# Reading a nanobody interface on a GIY-YIG domain

The surface covered by this nanobody combined helices, a strand edge and neighbouring loops, with both hydrophobic and charged side chains. It belongs to a GIY-YIG domain-containing protein from Sediminibacterium sp. KACHI17, and the sequence shown may be just one domain. Nothing here was measured: every structure and outcome is a computed prediction.

Target: MAYYVYIIQSLSDNSFYKGFTESPLQRLAQHNNKESNFTSKKTPWKLVYVEELVSEKEALIREKNLKKAMVERIESLIMHPKNIINHFQ

Starting nanobody: QVKLQESGGGLVQPGGSLRLSCASSVPVSSLLAMGWYRQAPGKQRELVAGISRSGYKFYADSVKGRFTISRDDAKNTVFLQMNSLTTEDTAVYYCNARSIEGLILRGYWGQGTQVTVSS

Structure prediction before any mutation:
Amino acid sequence: MAYYVYIIQSLSDNSFYKGFTESPLQRLAQHNNKESNFTSKKTPWKLVYVEELVSEKEALIREKNLKKAMVERIESLIMHPKNIINHFQ
Amino acid sequence: QVKLQESGGGLVQPGGSLRLSCASSVPVSSLLAMGWYRQAPGKQRELVAGISRSGYKFYADSVKGRFTISRDDAKNTVFLQMNSLTTEDTAVYYCNARSIEGLILRGYWGQGTQVTVSS
């Protein structure tokens, strides 16, 4: 079972949202269908980062760290080698 | 479709400089990020430098202070100014662009340009 942290960026105001999921594409669709209160007001969202973790515990730790990161670090992650977003077409 | 064309590679002596260019078939201002990766023989491709749409620039630790990335929106081109080159900078340098297709970020690669640092 694979666990992912992900980052989405709002097309309406360019803000970032960080989460974890077992299914990045399904989770993106849920955000864009307004199925989450926190993100429903800033749709549409685009998926910009996906990183695979070996366990749910590691994914939760990574998500917490990403939520504390400054925006410049988040922008640099778009091109980071750990970004496996190209695997999700 | 984003098509990327690199230029500016070549042979240079240690301590020398080169400027790489990457021309884009679409406005560079419309891309989420652009940057440069490099791959030496037998090594994994590594990020060298990038620039986000907001203009934030980021670099690998190994090149900080020696390389400068820049973007010229009028020319649809991203540049990498490489100074104080050493033999460890020898690699094929690839331009990469990150763009949205639908609602998912996609990456596009150029064909690469060889940089060789040798006396």

Residues are numbered sequentially along each chain, without an antibody numbering scheme. Initially, the binder's framework and all three CDR loops met target M79, CDR2 lay against target E72, E75 and S76, and CDR3 made backbone hydrogen bonds with target L47. Each candidate carried one substitution in the incumbent, the best design so far, and was compared with it.

## 1. A33S

Binder A33, in CDR1, rested against target M79. Serine produced a large predicted loss, and the starting design remained the incumbent. No reliable binding arrangement emerged, so the cause is uncertain, but a hydroxyl may be costly to bury beside methionine.

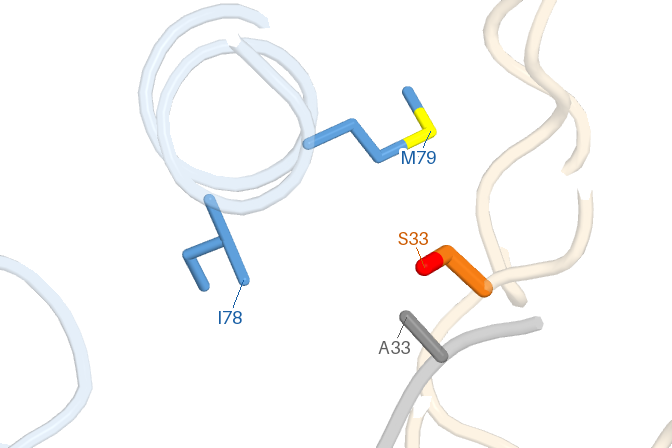
A33S near target I78 and M79, with the old side chain gray, the new one orange and target residues blue. Each close-up shows one of several predicted models, with close polar atoms joined by dashes; the text follows the consensus of the predictions, so the two can differ.

## 2. R53N

In CDR2, R53 placed its positive charge near target K46. Asparagine was predicted to be beneficial, and this candidate became the incumbent. N53 made no lasting target contact, so the gain probably came from relieving repulsion.

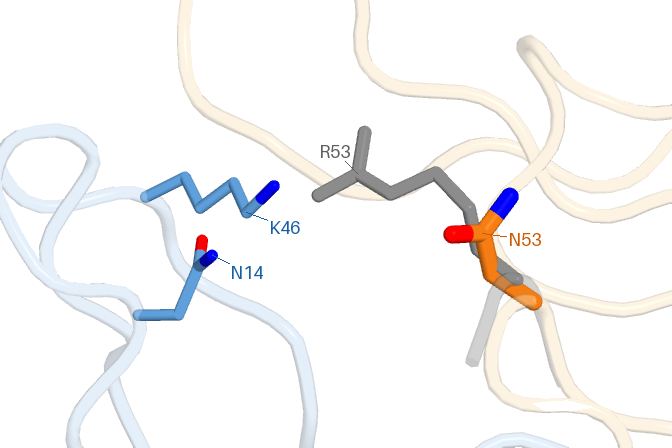
R53N with target N14 and K46.

## 3. G107L

G107, in CDR3, had no persistent contact with the target. The leucine candidate underperformed badly in silico and was discarded. L107 touched target N86, but binder N96 lost target M79 and binder L105 lost target I78. The added side chain may have disturbed the loop's seating.

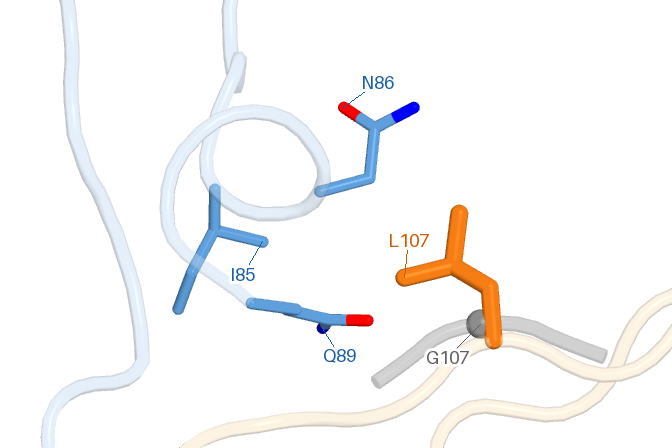
G107L with target I85, N86 and Q89.

## 4. F58L

F58, in CDR2, lay across target S76 and M79. Leucine was expected to hurt considerably and was not kept. It retained both contacts, and new ones appeared elsewhere, but binder Y37 and L47 stopped packing against target M79, and binder S52 against target E75. Leucine's shape perhaps shifted the fit around the methionine.

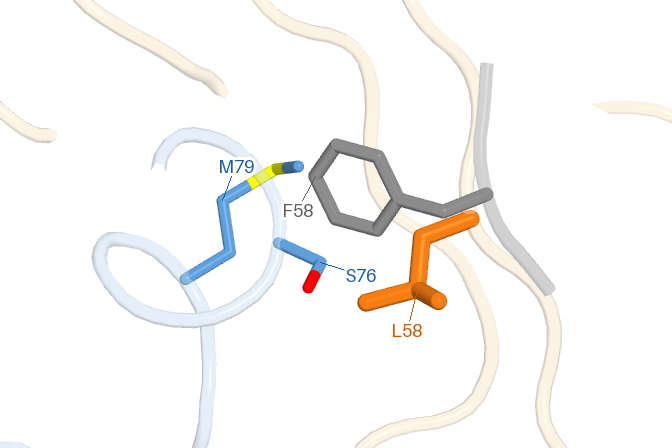
F58L with target S76 and M79.

## 5. R98S

The CDR3 residue R98 leaned on target I78 and M79. Shortening it to serine gave a predicted loss, leaving the incumbent in place. S98 only grazed those residues, although binder G107 gained a backbone hydrogen bond to target N86. Reaching this hydrophobic patch probably required a long side chain.

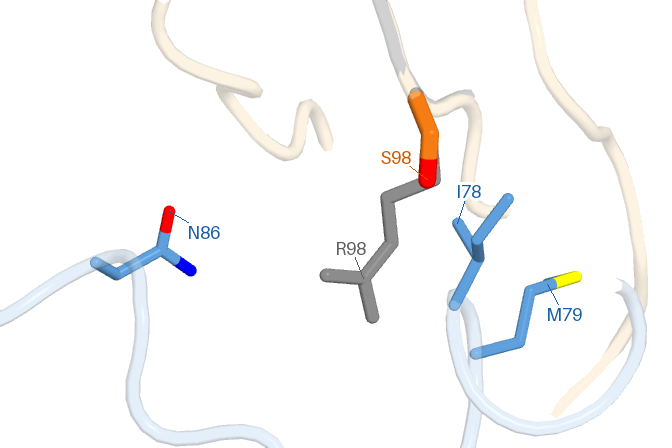
R98S with target I78, M79 and N86.

## 6. G107H

Histidine replaced G107, which still lacked a regular target partner. The substitution was predicted to be strongly deleterious and was dropped. The complex could not be modelled with confidence, so no contacts explain the result.

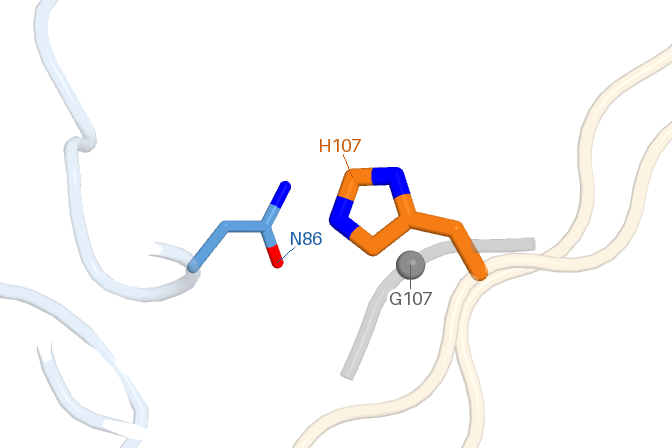
G107H with target N86.

## 7. L32R

L32, in CDR1, sat against target V48 and I78. The arginine candidate outperformed the incumbent in silico and replaced it, carrying N53 along. R32 formed a salt bridge with target E75 and a hydrogen bond to target Q9, though it also approached the positive target K46.

Binder S52 and S54 lost their hydrogen bonds to E75, while binder Y56 and F58 settled against it. Y56 also reached target V71, and binder R98 stopped packing against target I78. The new polar interactions and repacking apparently outweighed these costs.

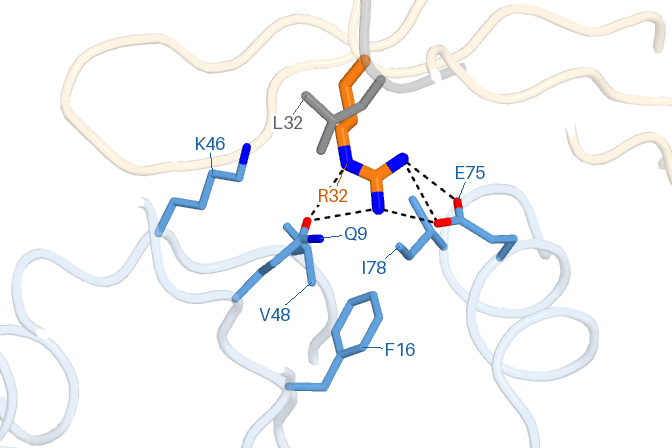
L32R with target Q9, F16, K46, V48, E75 and I78.

## 8. G107Y

In this incumbent, the backbone of G107 hydrogen-bonded to target N86. Tyrosine brought a steep predicted loss and was rejected. Y107 hydrogen-bonded to target N83 and touched target I85 and N86, but the original backbone bond was gone. The extra contacts do not explain the decline; the loop may have needed glycine's conformational freedom.

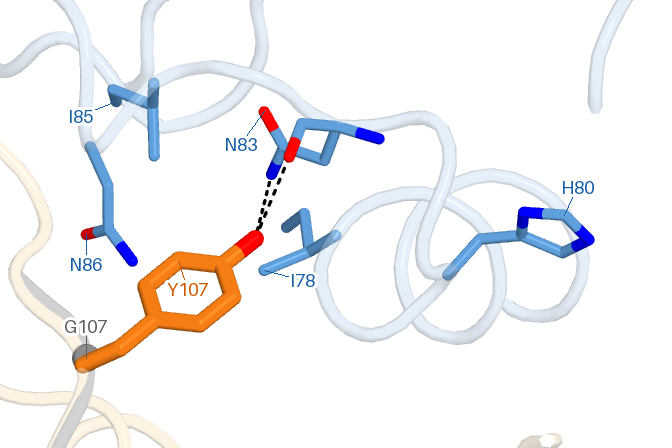
G107Y with target I78, H80, N83, I85 and N86.

## 9. I104V

I104, in CDR3, contacted target L25 and I85. Valine, one carbon smaller, was predicted to be highly deleterious, so isoleucine stayed. V104 touched target L47 and I85 but no longer L25, and binder L103 lost target K46. Isoleucine's extra reach probably helped fill this hydrophobic site.

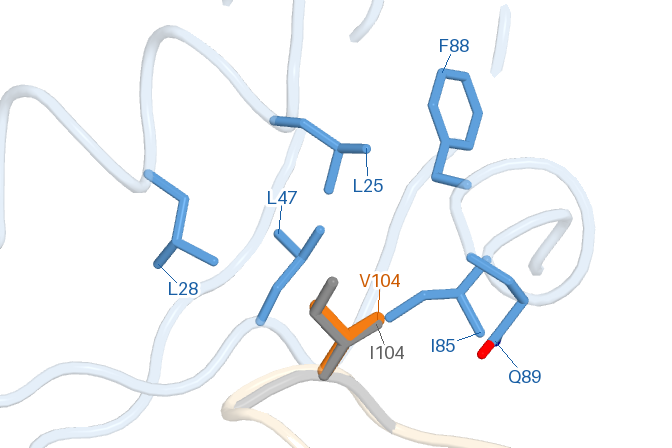
I104V with target L25, L28, L47, I85, F88 and Q89.

## 10. K57T

K57, in CDR2, did not consistently touch the target. Threonine was predicted to be neutral, and the incumbent stood. T57 was equally detached, which probably explains the tolerance, although binder L103 picked up target L11.

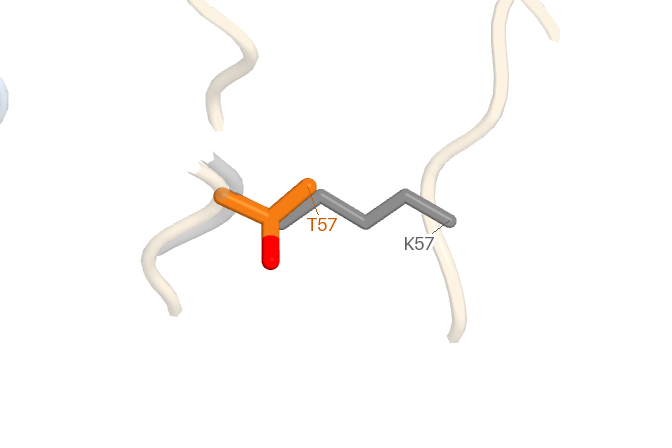
K57T, with no target residue close enough to be drawn.

## 11. R98K

R98 now packed against target M79 and hydrogen-bonded to its backbone. Lysine yielded a predicted gain and joined R32 and N53 in a new incumbent. K98 kept the packing without the hydrogen bond. Binder L103 gained target L11 and binder L105 gained target I78, while binder Y56 lost target E72. Lysine may have supplied the length serine lacked, with a slimmer tip than arginine's that let CDR3 settle.

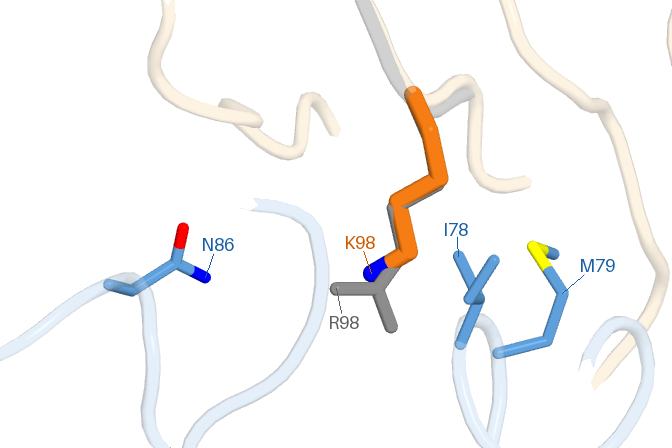
R98K with target I78, M79 and N86.

## 12. G107T

Threonine was placed at G107, whose backbone still bonded to target N86. This candidate fell far below the incumbent in silico and was set aside. T107 also hydrogen-bonded to N86, but not through its backbone, and binder L103 lost target L11. With four dissimilar replacements all faring poorly, the position appeared to depend on glycine's small size or flexibility.

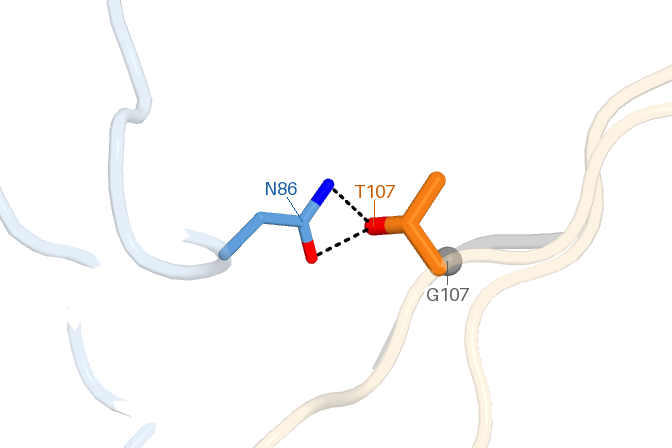
G107T with target N86.

## 13. L103E

L103, in CDR3, packed against target L11 and K46 and paired backbones with target L47. Glutamate was expected to hurt severely and was not adopted. The backbone bond survived, but both packing contacts vanished, as did that between binder L105 and target I78. A charged group was probably a poor substitute for leucine's nonpolar surface.

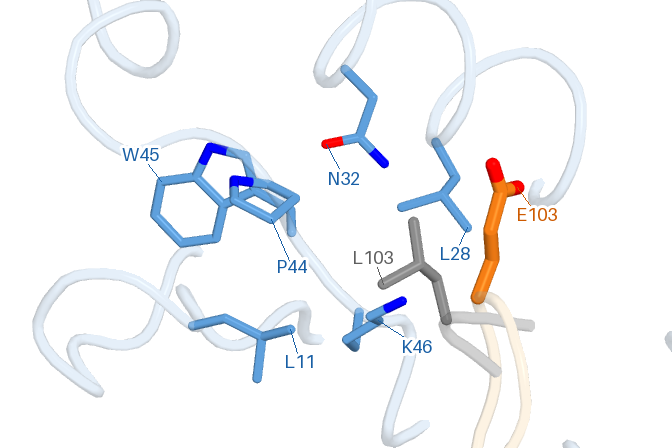
L103E with target L11, L28, N32, P44, W45 and K46.

## 14. L103D

The same leucine, resting on target L11 and K46, was changed to aspartate. A large predicted loss followed, and the incumbent was retained. D103 kept the backbone bond and formed a salt bridge with K46, which also gained a hydrogen bond from the backbone of binder G102. Yet leucine's packing was lost, and binder L105 again left target I78. Charge pairing seemingly could not repay the missing hydrophobic contact.

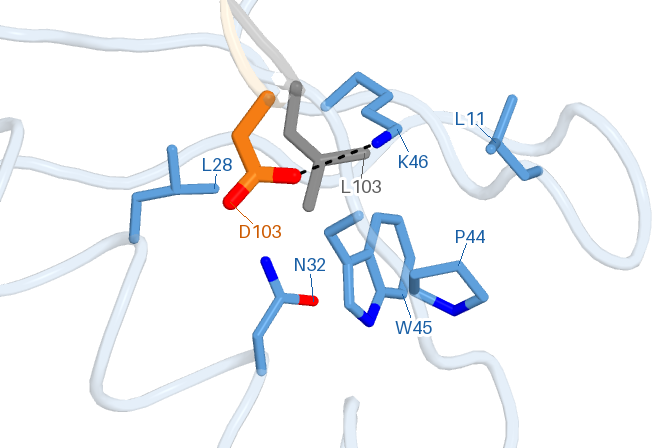
L103D with target L11, L28, N32, P44, W45 and K46.

## 15. F58W

F58 now spanned target E75, S76 and M79. The tryptophan candidate underperformed in silico and went no further. Of the three contacts, W58 kept only S76, and binder S52 and L105 lost target E75 and I78, respectively. The larger ring probably could not sit against M79.

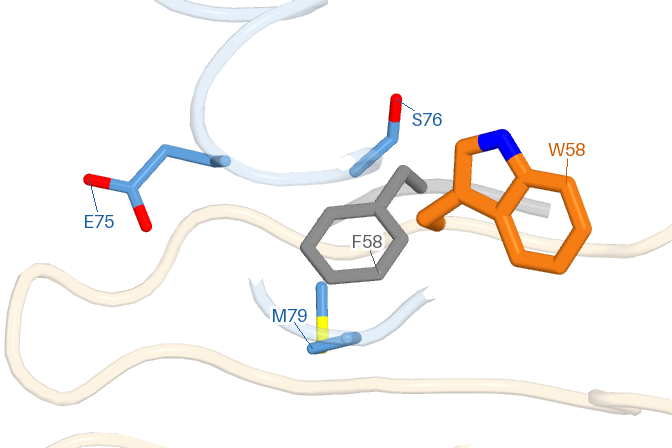
F58W with target E75, S76 and M79.

## 16. F58I

Isoleucine was tried in place of F58, against the same three target residues. The predicted effect was neutral, and phenylalanine stayed. I58 held target S76 and M79 but not E75; binder K98 gained target I78 as binder L105 lost it. An aromatic ring therefore seemed dispensable. The contacts do not fully explain the contrast with leucine, which was tested in an earlier incumbent.

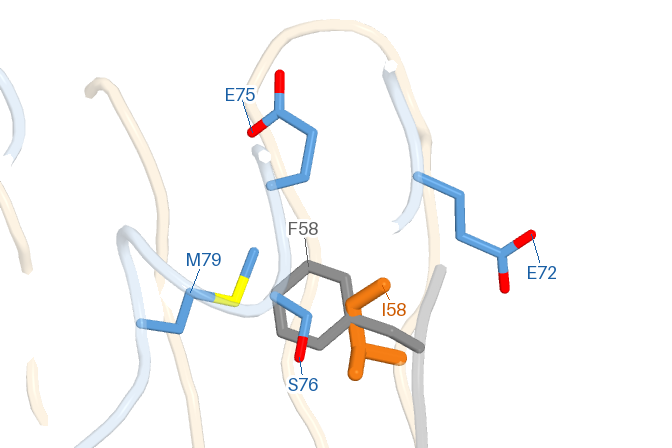
F58I with target E72, E75, S76 and M79.

## 17. R106K

R106, in CDR3, lay against target Q89. Lysine was expected neither to help nor to hurt, so the incumbent was unchanged. K106 made the same contact, suggesting that either long, positive side chain served.

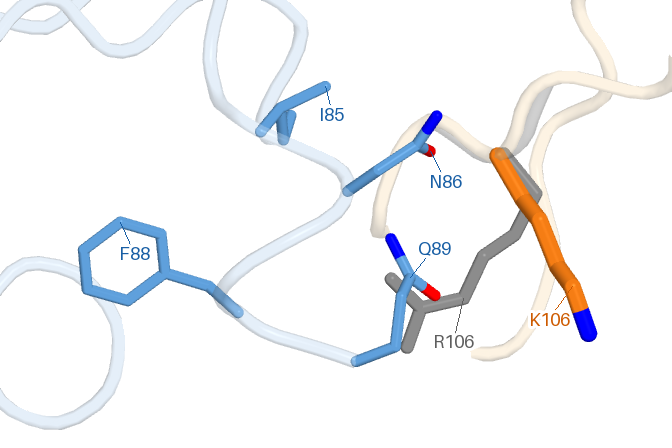
R106K with target I85, N86, F88 and Q89.

## 18. S54Y

S54, in CDR2, only brushed target E75. The tyrosine candidate roughly matched the incumbent in silico and was not carried forward. Y54 packed against target Q9 and N14 and hydrogen-bonded to N14, while binder Y56 regained target E72. These added contacts brought no predicted advantage, perhaps because they lay at the rim.

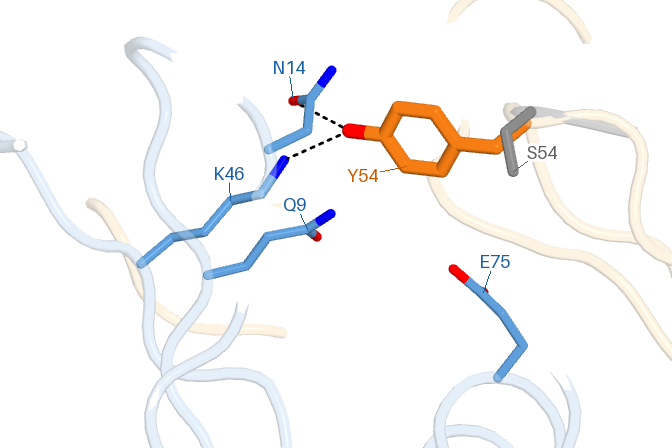
S54Y with target Q9, N14, K46 and E75.

## The resulting design

Candidate 11 was the best overall, combining L32R, R53N and R98K. It far outperformed the starting nanobody in silico, with a confidently predicted interface.

Final nanobody: QVKLQESGGGLVQPGGSLRLSCASSVPVSSLRAMGWYRQAPGKQRELVAGISNSGYKFYADSVKGRFTISRDDAKNTVFLQMNSLTTEDTAVYYCNAKSIEGLILRGYWGQGTQVTVSS

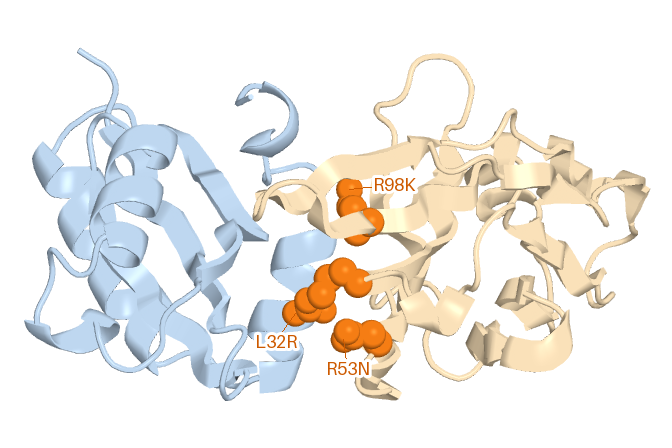
The final complex, with the target pale blue, the binder pale orange and side chains that differ from the start as orange spheres.

## What this target wants from a binder

The predictions favored close packing around target M79, supplied by binder A33, Y37, L47, F58 and K98. Position 33 preferred alanine to serine, position 58 accepted phenylalanine or isoleucine, and position 98 did best with lysine.

In CDR3, they favored hydrophobic side chains alongside backbone pairing with target L47. Binder L103 covered target L11 and K46, I104 reached target L25 and I85, and L105, never varied, met target V48, I78 and I85. Position 107 called for glycine.

Charge placement also appeared to matter: the predictions favored arginine at binder position 32, beside target E75 and Q9, and neutral asparagine at 53. Binder positions 54, 57 and 106 tolerated the substitutions tried. The changes to avoid were acids at 103, shorter side chains such as serine at 98 or valine at 104, leucine or tryptophan at 58, and added bulk at 107, even when it brought new contacts.